# Side-chain replacements in a nanobody designed against 4a-hydroxytetrahydrobiopterin dehydratase

The target is 4a-hydroxytetrahydrobiopterin dehydratase from *Pseudoteredinibacter isoporae*.

Target sequence: MSDRQMPAHDAFLFPAETLPLPVLKPYQSDEQAIAPDLVESQLLERGLSATGWQLLATAGEPLEIVRSYAFDRYLAGVSFVHCVAAAAEAVDHHPEIKLAYRRVELRWSTHFVKGIHRNDLDMAKYSDELFNALSHRSTS

Starting nanobody, numbered sequentially along the chain: QVQLVESGGGLVQAGGSLRLSCAASGSLDGVYFTGWYRQAPGKQRELVAAILKEDRIIYADSVKGRFTLSRDNAKNTVYLQMNSLKPEDTAVYYCNVKSLEDYWGQGTQVTVSS

A model of the two together, with the target as the first chain:
Amino acid sequence: MSDRQMPAHDAFLFPAETLPLPVLKPYQSDEQAIAPDLVESQLLERGLSATGWQLLATAGEPLEIVRSYAFDRYLAGVSFVHCVAAAAEAVDHHPEIKLAYRRVELRWSTHFVKGIHRNDLDMAKYSDELFNALSHRSTS
Amino acid sequence: QVQLVESGGGLVQAGGSLRLSCAASGSLDGVYFTGWYRQAPGKQRELVAAILKEDRIIYADSVKGRFTLSRDNAKNTVYLQMNSLKPEDTAVYYCNVKSLEDYWGQGTQVTVSS
């Protein structure tokens, strides 16, 4: 890093210096998923309902929390996916990511508990912070 | 299977009131969420209010104190009383019921003129 400097306008620069990664909680052996109605109140309390996160129930599948993000450019969505994926790898907790044209859908869930864990809520909040950081960079 | 029928939307001046209804039919076993979402043009769908298990009621901060959610269990109907309406409340309002599956109404338009 000290020997090389990336341009400030490079679309591939990760904004990690302004957005510290969440510290995720380790799982206990008896860890349980958050009850679905408590997930709903947690989404509200954390401001995630206001940004469009919803609890998704699909028959035969564990519960997920989901949000769709809209972009004015396809490559802005690609940059967001890159930032989310890099964060997910760094914390070893990965979402389902769907990029379709100028929309990105993220789904968080925790396989260990077969449902929603506080780590999913933390990563959903971080995903919103990444989106906001990238949007302000592109518009300011 | 659950069917949801919304009613009560319309045009109202700022400061006015409307009451939305959502009648549910079908099997309601395992329901843990009955409530309302809304979506304004160009915006994400957002939670407005919901009744959770044990009759806990939650409200979005933007509507607290102005909207009241209630339920008539005999009619399987939820009501959203919307008071002190503002232009920013203009949206399509959707009834939503969650159990093993998500069920949505077709939506009812609420328009608040200034």

All structures and binding outcomes here are computational estimates, and none has been measured.

## 1. Y32W

Y32W, in CDR1 of the starting binder, is a large loss for predicted binding. Tyr32 rests against target Pro36, Asp37 and Leu55, whereas the tryptophan variant cannot be placed reliably. The larger ring may be hard to accommodate in this sequence context, but no contacts are available to confirm that.

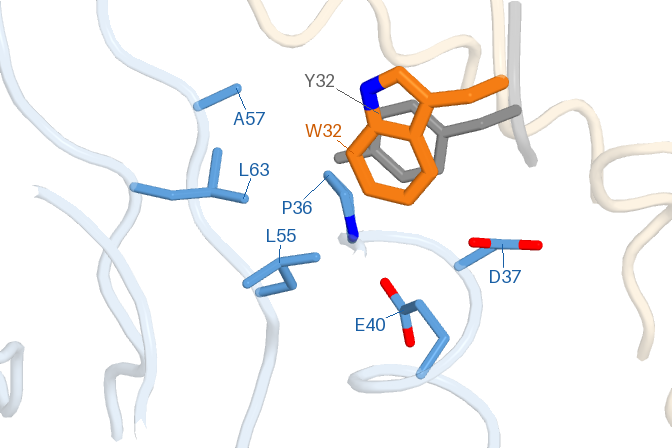
Y32W, with the old side chain in gray, the new one in orange and target residues, including Pro36, Asp37 and Leu55, in blue. Throughout, dashed lines are the polar contacts of just the one model drawn; the text follows the consensus of the predictions, so the two can differ.

## 2. Y59I

When Y59I is introduced into the running best, modelled binding holds steady. Both side chains at this CDR2 position only graze target Leu44, which suggests that the ring contributes little. Binder Ile58 gains a contact with target Glu40, but the replacement is not kept.

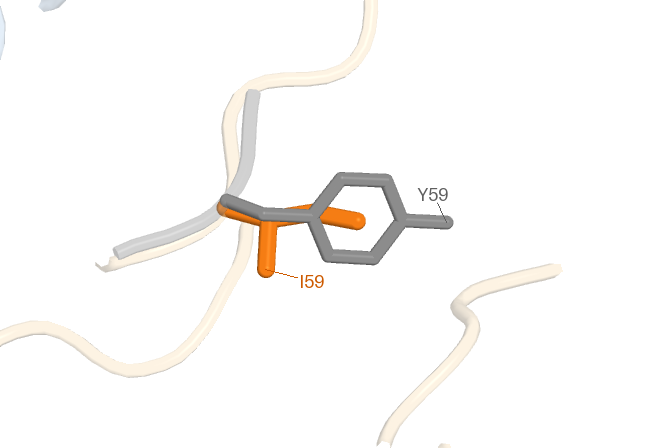
Y59I, with no target residue near enough to draw.

## 3. R56L

The R56L replacement in CDR2 sharply reduces predicted affinity. Binder Arg56 forms a salt bridge with Asp37 on a target helix. Leucine has no charge to offer that carboxylate, which probably explains why the variant lacks a dependable binding mode.

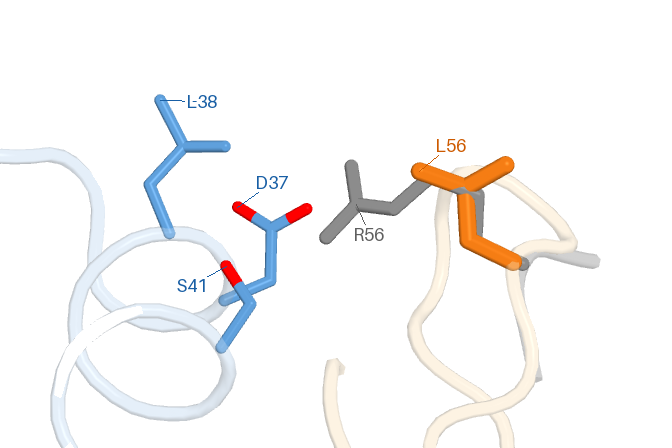
R56L laid onto the earlier design's pose, beside target Asp37, Leu38 and Ser41.

## 4. I58F

I58F is a major loss for computed binding. Ile58 in CDR2 sits against target Ser41 and Leu44, and with phenylalanine no convincing complex emerges. Both residues are hydrophobic, so the likely difficulty is fitting a broad, rigid ring against the helix.

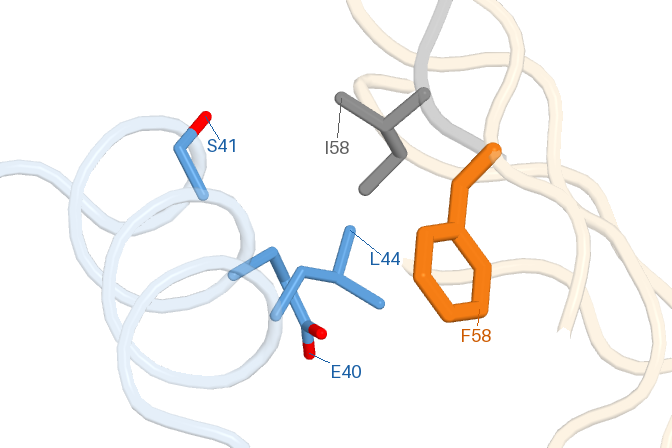
I58F beside target Glu40, Ser41 and Leu44.

## 5. L52I

When L52I enters the running best, predicted binding declines steeply. Leu52 in CDR2 contacts target Asp37, while the variant's placement is uncertain. Isoleucine is the same size but branches closer to the backbone, so shape appears to matter here.

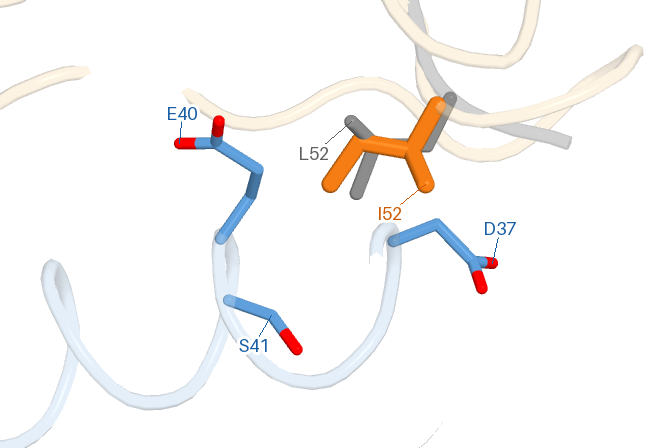
L52I superimposed on the earlier design's pose, with target Asp37, Glu40 and Ser41.

## 6. F33M

The F33M replacement in CDR1 reduces expected affinity. Binder Phe33 lies against target Glu40, and the methionine variant has no well-defined pose. A flexible, unbranched chain may provide a less firm packing surface. The starting design remains the running best.

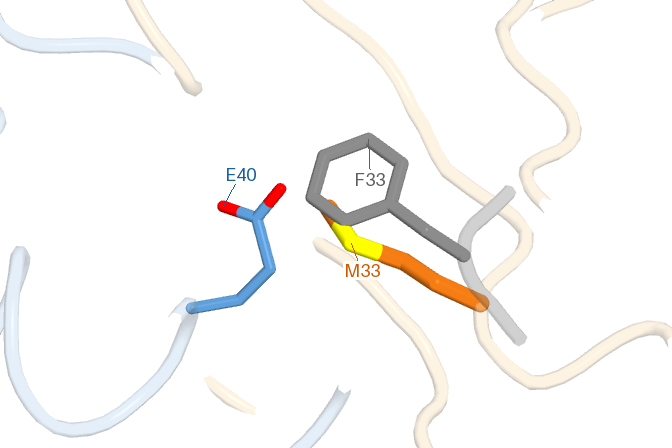
F33M next to target Glu40.

## 7. D102T

D102T, in CDR3, is a gain for predicted binding. Asp102 brushes target Leu55, Leu56 and Ala57, and Thr102 brushes only Ala57, so added contact does not explain the gain. One inference is that a neutral side chain is less costly than a carboxylate beside these nonpolar residues, since it gives up water more readily. This variant becomes the running best.

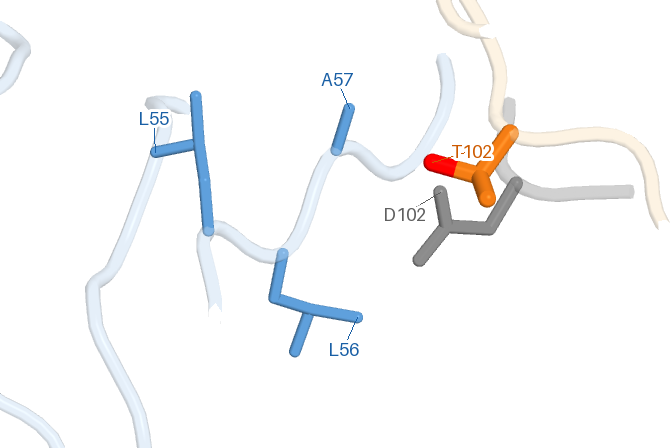
D102T alongside target Leu55, Leu56 and Ala57.

## 8. T34M

With T34M added to the running best, computed binding is essentially unchanged. Neither residue at this CDR1 position makes a persistent target contact, so the extra hydrophobic surface apparently goes unused. Thr34 is retained.

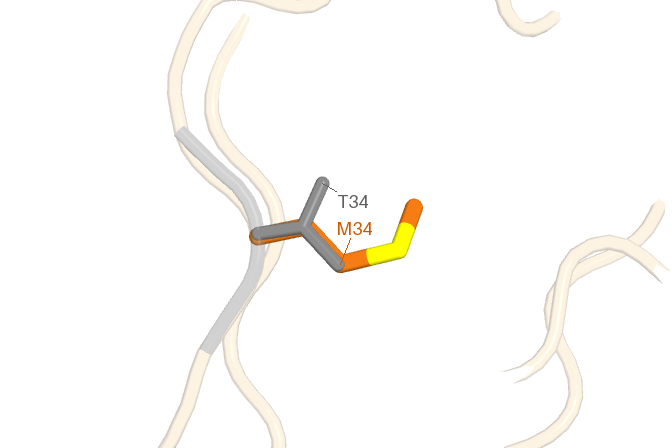
T34M, with no target residue within drawing range.

## 9. R56V

The R56V replacement greatly reduces modelled affinity. The salt bridge from binder Arg56 to target Asp37 is removed, and no reliable complex is predicted. Valine and leucine fare alike despite their different shapes, pointing to a need for arginine's charge, its reach or both.

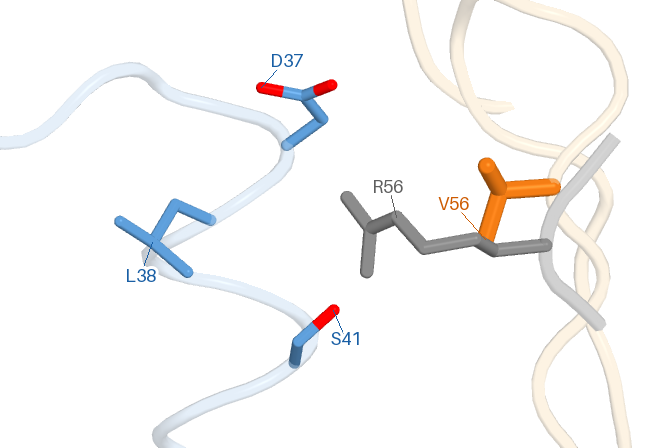
R56V near target Asp37, Leu38 and Ser41.

## 10. Y32W

Y32W, now made alongside Thr102, is a gain for predicted binding. Like tyrosine, Trp32 contacts target Pro36 and Leu55, but it exchanges Asp37 for Glu40. Binder Leu52 also gains a contact with Glu40, binder Lys98 hydrogen-bonds to the backbone of target Leu55, and binder Thr102 forms a backbone-to-backbone hydrogen bond with target Ala57.

The broad indole ring plausibly spans the target's helix and strand while CDR3 settles closer. The same replacement is strongly unfavorable in the starting design, which differs only at position 102, so its predicted benefit depends on D102T. The running best now carries both.

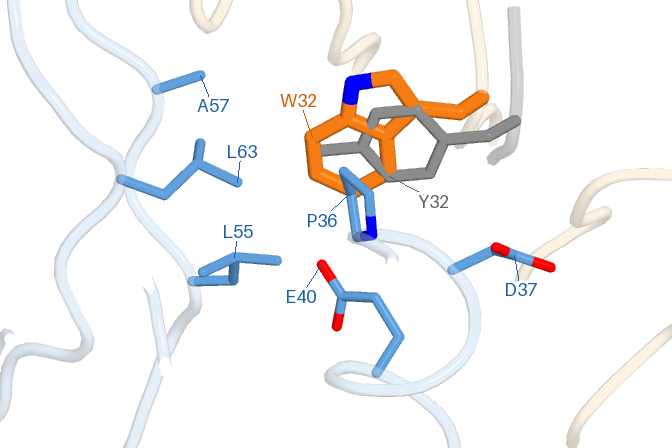
Y32W among target residues including Pro36, Glu40, Leu55 and Ala57.

## 11. I57L

When I57L is introduced, expected binding stays level. This CDR2 position has no lasting target contact with either isomer, which may explain its tolerance. Binder Leu52 picks up a contact with target Asp37 without evident benefit, and Ile57 stays.

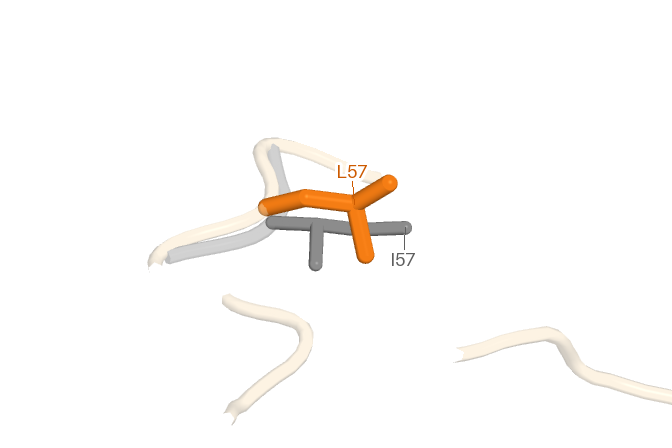
I57L, with no target residue close enough to show.

## 12. F33L

The F33L replacement is neutral for predicted affinity. Leu33 preserves the contact with target Glu40, suggesting that a branched hydrophobic side chain can stand in for the ring. Binder Trp32 gains a hydrogen bond to Glu40, and the backbone of binder Arg45 gains one to target Gln54, while binder Leu47 loses contact with target Ser49. These shifts may offset one another, and Phe33 is retained.

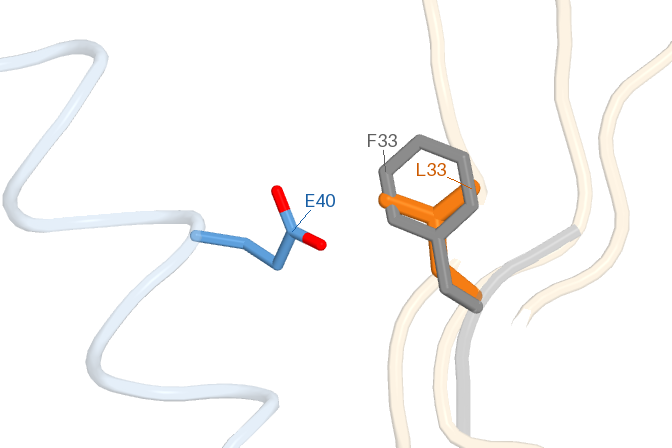
F33L beside target Glu40.

## 13. S99T

S99T, in CDR3, is a loss for modelled binding. Serine and threonine both make only marginal contact with target Ala57. Elsewhere, binder Leu52 and Ile58 gain contacts with target Asp37 and Glu40, respectively, and binder Leu47 parts from target Ser49. The added methyl group may shift the loop, but the contacts do not clearly explain the decline.

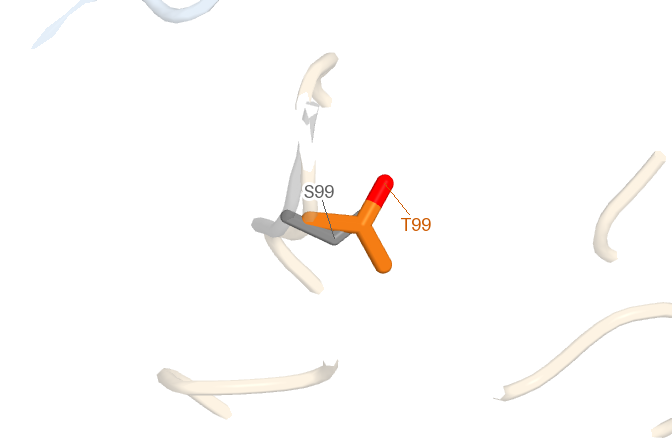
S99T, with no target residue near enough to appear.

## 14. F33D

When F33D is made in the running best, predicted binding falls sharply. Binder Phe33 presents a nonpolar face to target Glu40, whereas the aspartate variant cannot be positioned with confidence. Aspartate likely both removes packing that leucine can preserve and repels the target's Asp37 and Glu40.

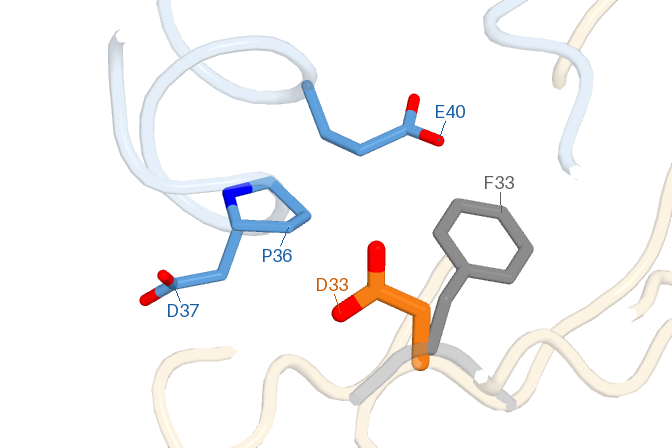
F33D overlaid on the earlier design's pose, with target Pro36, Asp37 and Glu40.

## 15. K53Y

The K53Y replacement in CDR2 severely reduces computed affinity. Binder Lys53 lies against target Asp37, and tyrosine leaves no trustworthy pose. Although the lysine is not modelled in a salt bridge, its positive charge and flexibility may suit this acidic surface better than a bulky neutral ring.

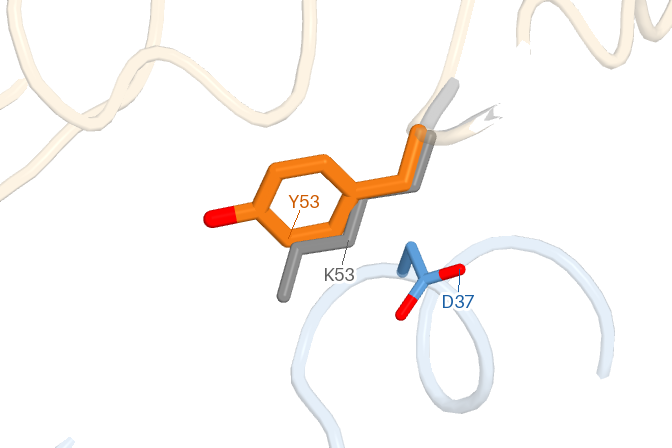
K53Y laid onto the earlier design's pose, next to target Asp37.

## 16. L100F

L100F, in CDR3, is predicted to be binding-neutral. Leu100 makes a backbone-to-backbone hydrogen bond with target Ala59, while Phe100 only skims target Ala57, Thr58 and Ala59. Either that bond contributes little or the light contacts compensate for it. The replacement is not carried forward.

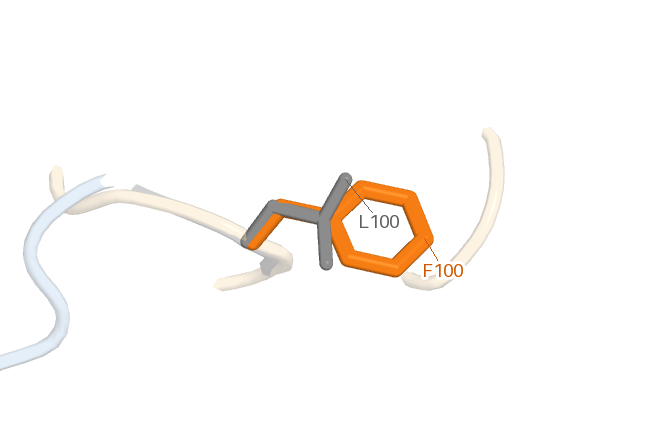
L100F, with no target residue close enough to draw.

## The final design

The overall best design carries Y32W and D102T. Its predicted binding is far better than that of the starting nanobody, and its interface is modelled with moderate confidence.

Final sequence: QVQLVESGGGLVQAGGSLRLSCAASGSLDGVWFTGWYRQAPGKQRELVAAILKEDRIIYADSVKGRFTLSRDNAKNTVYLQMNSLKPEDTAVYYCNVKSLETYWGQGTQVTVSS

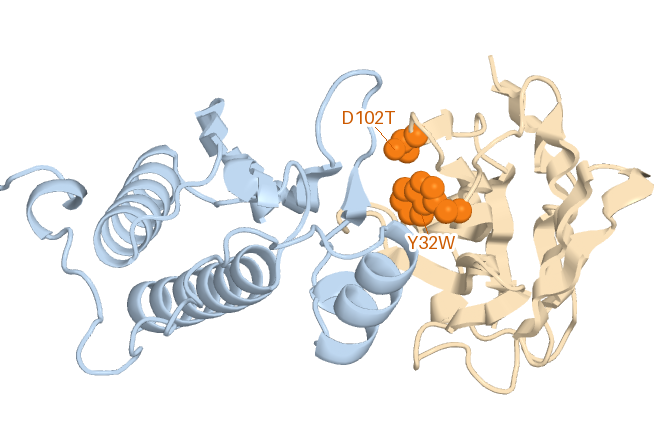
The whole final complex, with the target in pale blue, the binder in pale orange and the side chains introduced by Y32W and D102T as orange spheres.

## What the target wants from a binder

At the target's acidic helix, the predictions favor long, positively charged side chains: binder Arg56 pairs with target Asp37 and hydrogen-bonds to Ser41, binder Lys53 lies against Asp37, and binder Lys98 pairs with Glu40. They also favor closely fitted hydrophobic residues, with binder Leu52 and either phenylalanine or leucine at position 33 against target Glu40, and binder Ile58 against target Leu44.

Toward the target's Leu55 to Ala59 stretch, they favor neutral Thr102 in the binder and, once it is present, Trp32 reaching from target Pro36 and Glu40 to Leu55. CDR3 engages this stretch largely through hydrogen bonds to the target backbone. Framework Tyr37, Gln44 and Leu47 meet target Gln54, Ser68 and Ser49, respectively, though these binder positions, like Lys98, are untested by replacement.

The predictions argue against aliphatic residues at binder position 56, tyrosine at 53, phenylalanine at 58, aspartate at 33 or 102, and β-branching at 52 or 99. Methionine at 33 is also unfavorable in the starting design, while the replacements tried at 34, 57, 59 and 100 offer no predicted gain. These preferences can depend on the surrounding sequence, so a rejected replacement may merit another test after the interface changes.